Mutating a minibinder against a bacterial Fis family transcriptional regulator

Target sequence: MPTSKTLKTRNKHRGSSLEDFLKQEGLLEDAQAVAFKRALALKVNDLMKKKRMNKSAMAARMRTSRAAVHRLLDPNNTSVTLATLNRAARSLGCKVKIELVPA

Starting binder sequence: SEEEEGEGEVNIPRPIQLEGGRVAVIHIYMPLEELSRGDLEALLSEQRDFLRALENLPPSVSEAERQRLKAKGERSVRKIQRRLRELAQ

This is the structural model for those sequences.
Amino acid sequence: MPTSKTLKTRNKHRGSSLEDFLKQEGLLEDAQAVAFKRALALKVNDLMKKKRMNKSAMAARMRTSRAAVHRLLDPNNTSVTLATLNRAARSLGCKVKIELVPA
Amino acid sequence: SEEEEGEGEVNIPRPIQLEGGRVAVIHIYMPLEELSRGDLEALLSEQRDFLRALENLPPSVSEAERQRLKAKGERSVRKIQRRLRELAQ
């Protein structure tokens, strides 16, 4: 089945380097990542309110379900990945960059 | 470059402590024109919290890096304050 590689390799807008960095640093499962996820979810929610965007419209923009958007916007939901929140932020016109501070 | 802050954007950095005392900073760049007065006031408060947090970074972060991060936060405060003045007109 040769078709899947073309679409998956075109996910250049997903911020794959951020996902790789978070996995490498162990942040996806870390308590520190919980606080970051909460902050990012609150920012996304604020931007949606600013743009008068409801959850259904956001779900269509992200190509996901309304229920998934509801869960990702809950700042207390620890199961949402940082990659998903990053995609949500980018869908609203925000850019996310991560840097390691040199030692 | 795109990683650098554009004139119409504001950078909202957040530090994250990593294992081993290393620090990462996550930058969220937001379009200034799409932020309400209330949003800008909240972001101003958050940027002041960021500037205070720089005082408590671990010893692995050099003074030069601390000053670089401080300059980014101070730039964001100035941009937010300038935008707030524009909205008051």

The site on the regulator combined an exposed strand with neighboring helices. The second strand of the 89-residue binder paired with the backbone of target K95, K97, E99 and V101, while nonpolar side chains met target F21, L27, F36 and I98. All structures and binding effects here were computed and would need experiments to confirm them.

1. R14I/E19P/V23M/Y29T gave a predicted gain over the start and became the running best. The binder shifted, with I14 newly reaching target K43 and P19 meeting target A31 and Q32. Binder M23 preserved the contacts with target V101, while T29 kept the backbone bond to target K95 without tyrosine's packing. Added helix contact may have outweighed packing lost elsewhere.

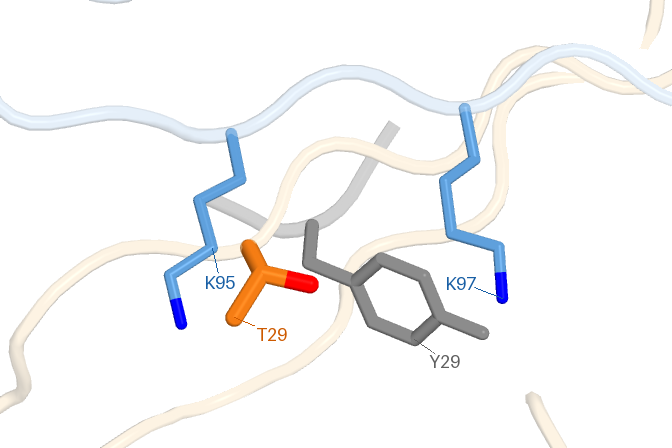
Y29T near target K95 and K97, with the old side chain gray, the new one orange and target residues blue. Throughout, dashed lines are the polar contacts of just the one model drawn; the discussion ignores those that don't recur across predictions.

2. I28V/L43E scored above the running best and replaced it. Binder V28 stayed against target C94 but exchanged target L47 for K43. Binder L43 had rested on target K50, whereas glutamate formed a salt bridge with target K43, plausibly worth the repulsion from target D46.

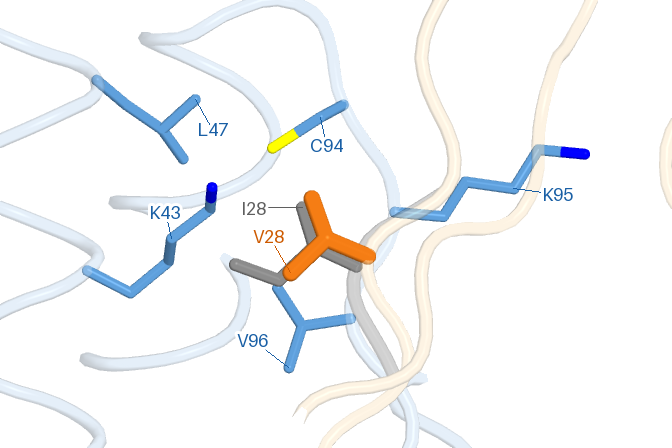
I28V among target K43, L47 and C94.

3. I16P/V25A was strongly disfavored by the calculation. Binder I16 had contacted target F36 and A39, and V25 had paired with target E99, but the variant could not be placed reliably. Proline lacks a backbone NH and alanine favors strands less than valine, so both binder strands may have suffered.

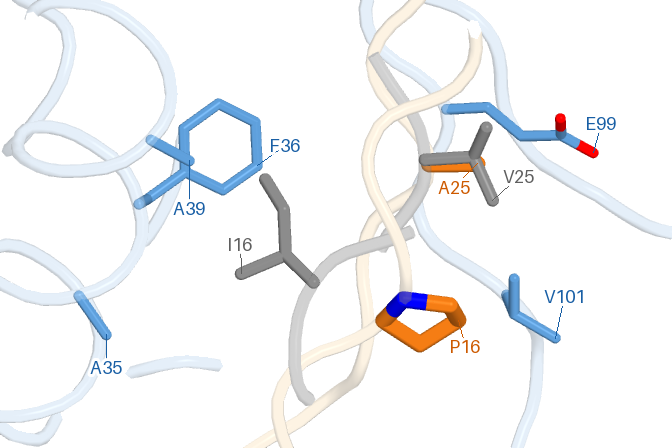
I16P/V25A laid onto the earlier pose, near target F36, A39 and E99.

4. With L18I/I26V/L35Y/R68Q, computed binding fell sharply. The shorter binder V26 lost target A39, and neutral Q68 gave up the salt bridge to target E99, although binder K72 formed one instead. Either loss could have mattered. Binder I18 retained leucine's partners, and Y35 shed only a marginal contact with target K50.

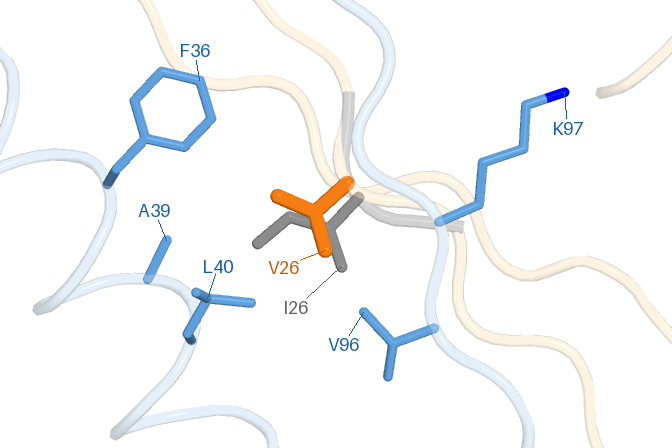
I26V beside target F36, A39 and L40.

5. P19E/M23V/E43L/S45A produced a large predicted loss. Binder E19 abandoned proline's contacts with target A31 and Q32 and brought negative charge near target E29, while L43 could not form the salt bridge to target K43. These seemed likelier causes than binder V23, which retained its contacts, or A45, which had no steady partner.

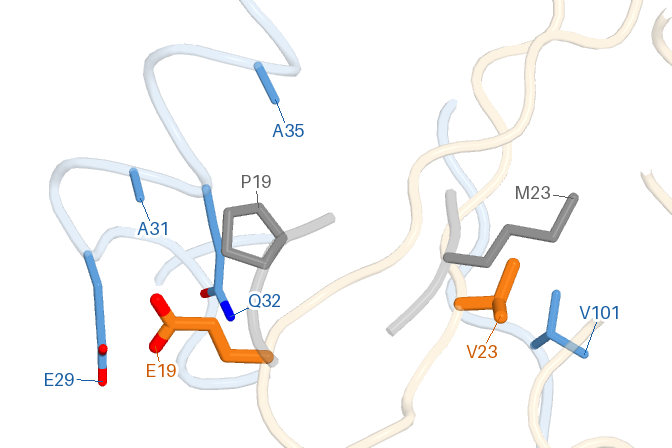
P19E/M23V with target E29, A31, Q32 and V101.

6. E3D/V25H made the modelled interaction much weaker. Binder D3 still formed a salt bridge with target K97, and H25 kept the backbone bond to target E99. Binder R22 lost target A103, but the contacts offered little explanation for so large a drop.

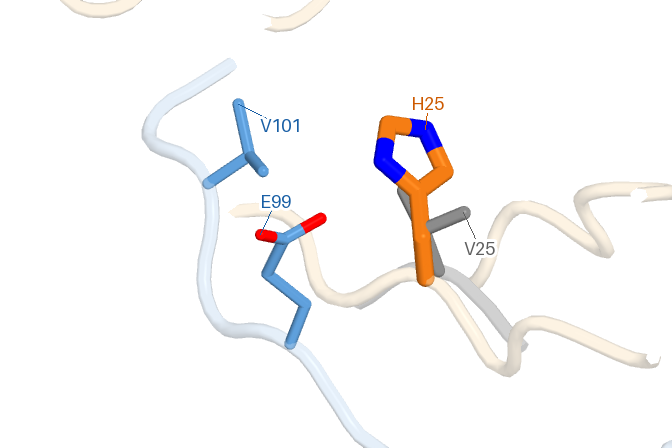
V25H next to target E99 and V101.

7. E3D/E9D left computed binding about level and was not kept. The shorter aspartates lost their salt bridges to target K97 and K95, respectively, suggesting that these pairs contributed little. Tolerance of E3D here also pointed to V25H as the likelier problem in variant 6.

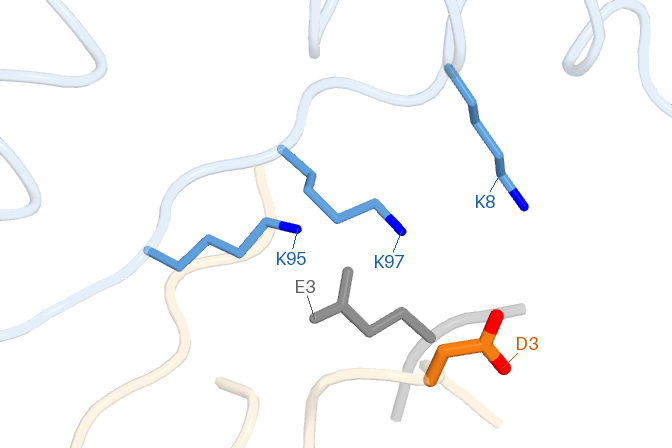
E3D with target K8, K95 and K97.

8. I16V/M23V was favored by the calculation and carried forward. The smaller side chains kept their partners: target F36 and A39 for binder V16, and target V101 for binder V23. Binder V25 and H27 regained packing against target E99, so the strand-favoring valines may have helped the sheet settle.

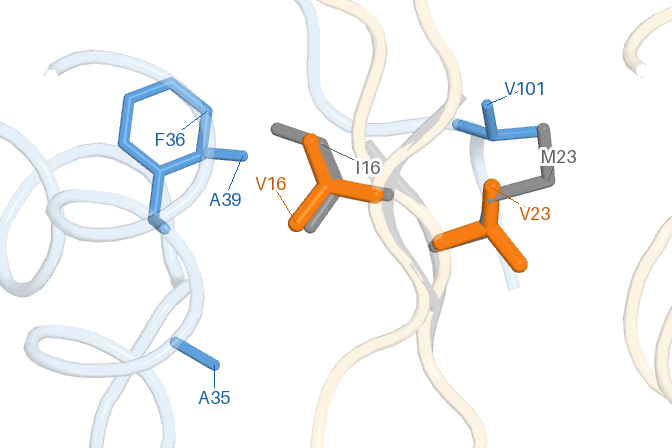
I16V/M23V near target F36, A39 and V101.

9. R22F/V25K scored far below the running best, and no dependable binding arrangement emerged. Binder R22 had lain against target L100 and A103, and V25 against target E99. A rigid ring might fit poorly in place of flexible arginine, and lysine might support the strand less well than valine.

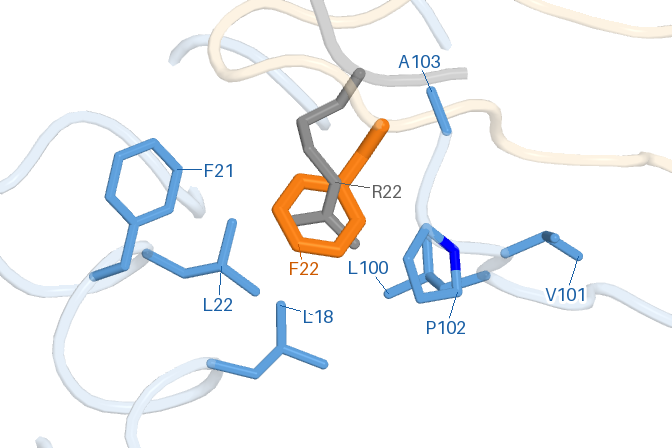
R22F among target F21, L100 and A103.

10. For R22V/V25K/V28Y/E43Q, the predicted loss was large, and the new contacts were too uncertain to read. Besides altering binder positions 22 and 25 again, it put a bulky ring where V28 had fitted against target K43 and C94, and removed the charge that paired with target K43 and K50. No single cause could be separated.

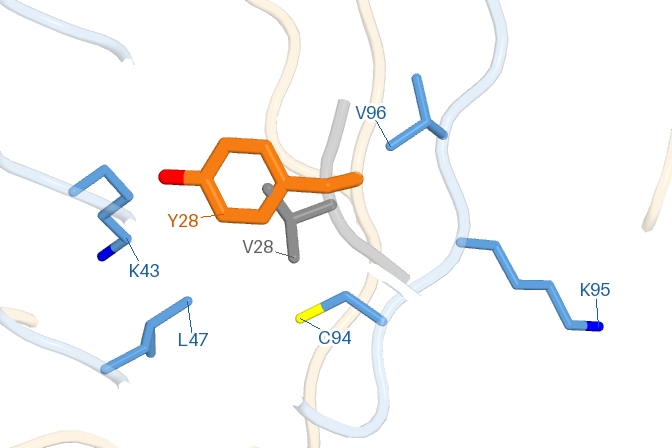
V28Y near target K43, L47 and C94.

11. Computed binding went down with E34W/E46D. Binder W34 traded a salt bridge to target K51 for packing against target K51, L92, G93 and C94. Shortening binder E46 eased a like-charge approach to target D46, while binder E65 lost target V101. The added nonpolar contact apparently did not repay the losses.

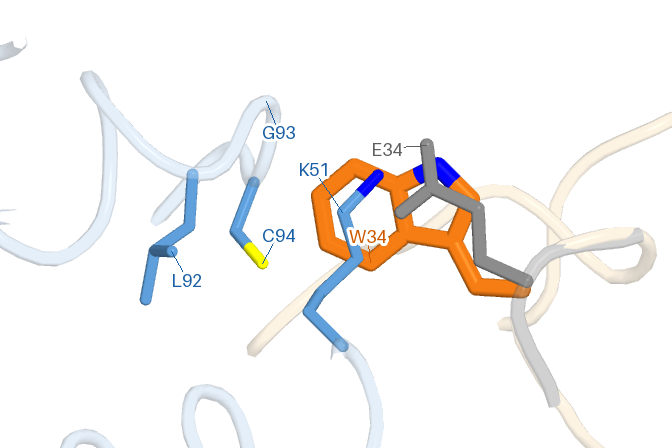
E34W near target K51, L92, G93 and C94, with the old binder laid onto the new pose.

12. V25K/E46Q was heavily disfavored by the calculation. On charge alone, lysine beside target E99 and a neutral residue near target D46 looked sensible, yet the binder found no reliable placement. All three variants containing V25K had behaved this way, implicating that mutation without isolating it.

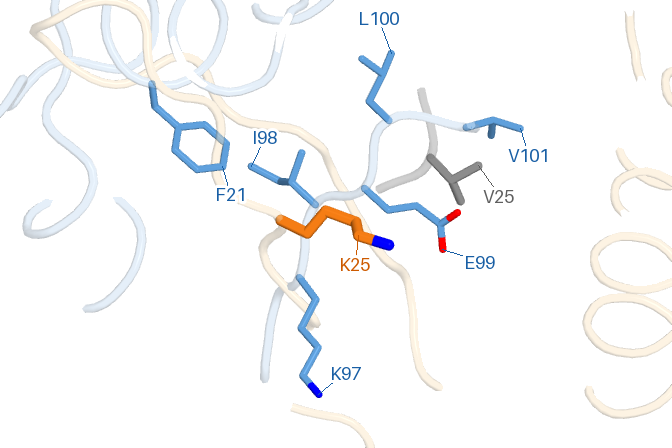
V25K laid onto the earlier pose, beside target K97, E99 and V101.

13. I12L/E43L weakened the modelled interaction. Binder position 12 had no steady target partner before or after. Binder L43 only grazed target K43 and K50, where glutamate had made salt bridges, so lost charge pairing was the more evident explanation.

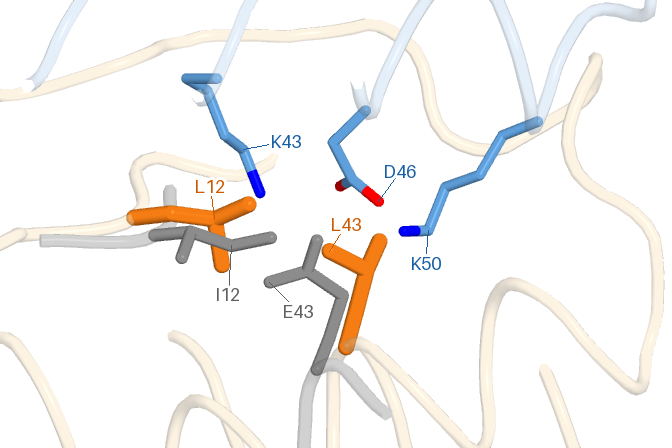
I12L/E43L with target K43, D46 and K50.

14. E3K/E43A sent computed binding far down. Binder A43 lost the links to target K43 and K50, and K3 lost a faint contact with target K97. The result again suggested a preference for an acid at binder position 43, although added positive charge near a lysine-rich surface may also have hurt.

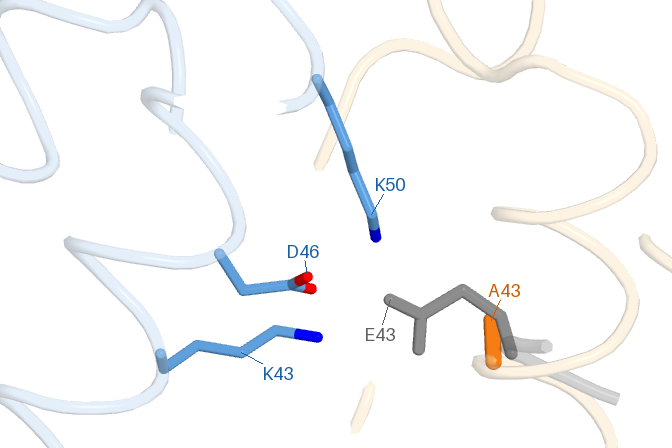
E43A near target K43, D46 and K50.

15. V16I/I26T brought a steep predicted loss. Binder I16 kept target A39 but lost F36. Binder I26 had nestled against target F36, A39 and L40, whereas threonine made only glancing contacts. As in variant 4, a smaller side chain probably underfilled this hydrophobic patch, and here it was polar too.

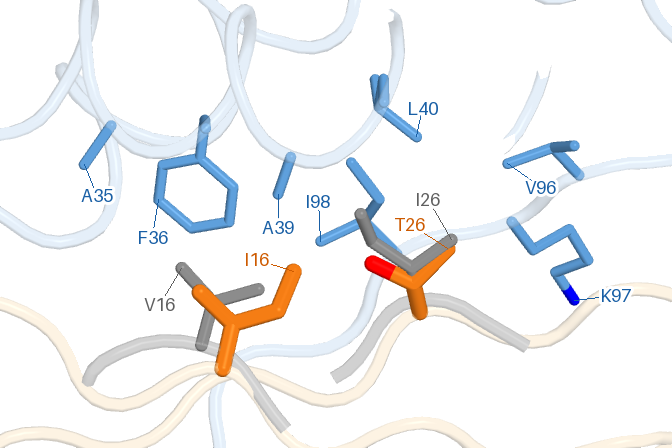
V16I/I26T beside target F36, A39 and L40.

16. I12V/Q17F strengthened the modelled interaction and became the running best. Neither new side chain touched the target steadily, and binder Q17 had only brushed target A35. Elsewhere, binder M30 gained target C94 and binder L18 lost target F36. These contacts did not explain the gain.

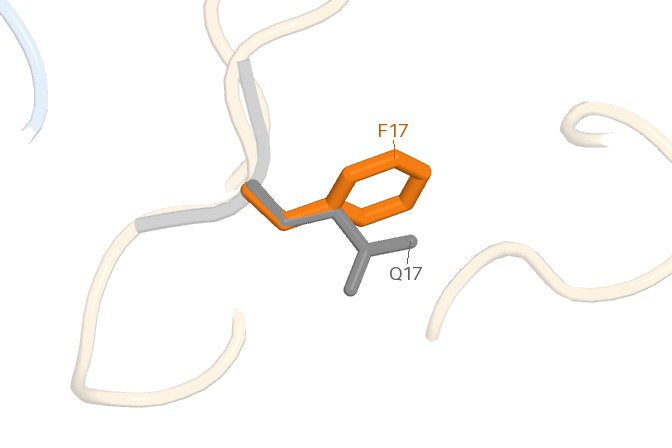
Q17F, with no target residue close enough to be drawn.

17. V23L/I26F scored about even with the running best, which was retained. Binder L23 matched valine's contacts with target V101. Binder F26 held target F36 and L40 and exchanged target A39 for K43 and V96, suggesting that the patch accepted a larger hydrophobe with no evident benefit.

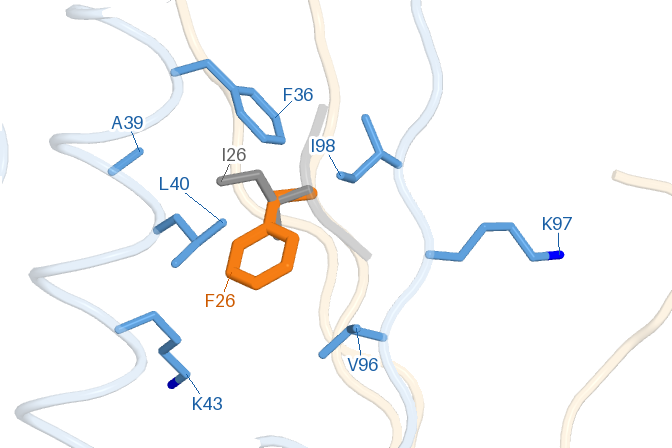
I26F among target F36, L40, K43 and V96.

18. Computed binding went up with A24I/A42S, and both mutations were kept. Binder A24 had touched target F36, and isoleucine also reached target L100, spanning helix and strand. Binder S42 added only a faint contact with target K50. Fuller hydrophobic packing seemed the likelier contributor, even though packing against target E99 was lost.

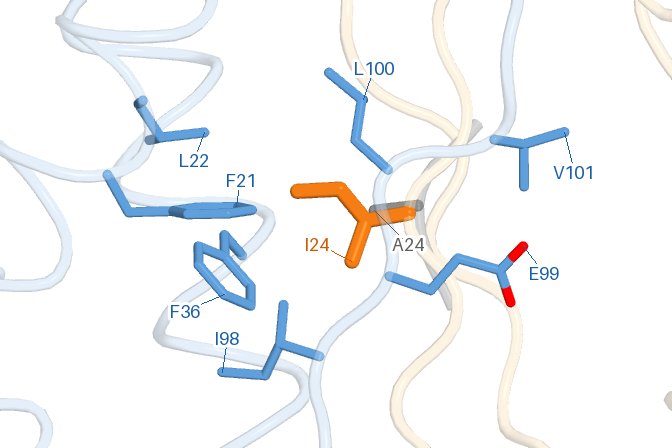
A24I among target F21, F36 and L100.

Variant 18 was the best design overall, with a confidently modelled interface and a large predicted gain over the start. It carried I12V/R14I/I16V/Q17F/E19P/A24I/I28V/Y29T/A42S/L43E, position 23 having returned to valine.

Final binder sequence: SEEEEGEGEVNVPIPVFLPGGRVIVIHVTMPLEELSRGDLESELSEQRDFLRALENLPPSVSEAERQRLKAKGERSVRKIQRRLRELAQ

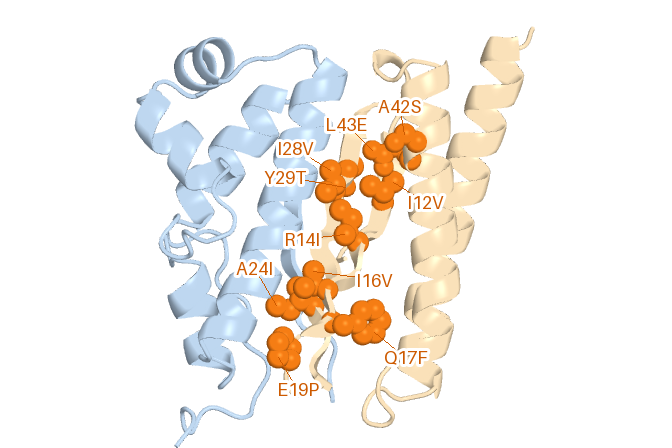
The final complex, with the target pale blue, the binder pale orange and side chains that differ from the start as orange spheres.

The predictions favored a binder strand whose positions 23, 25, 27 and 29 paired with the backbone of target V101, E99, K97 and K95, with valine retained at binder position 25. Alongside it, they favored branched hydrophobes at binder positions 16, 24 and 26 to cover target F36, A39, L40 and L100. The best design also set binder P19 against target A31 and Q32, and binder I14 and V28 against target K43. Complementary charges completed the interface: binder E43 with target K43 and K50, binder E34 with target K51, and binder R68 with target E99.

The calculations disfavored variants that replaced binder V25 or R22, put proline at position 16, made position 26 smaller or polar, or removed the acid at 34 or 43. Because mutations always came in groups, these preferences remained inferences, best supported where they recurred, at binder positions 25, 26 and 43.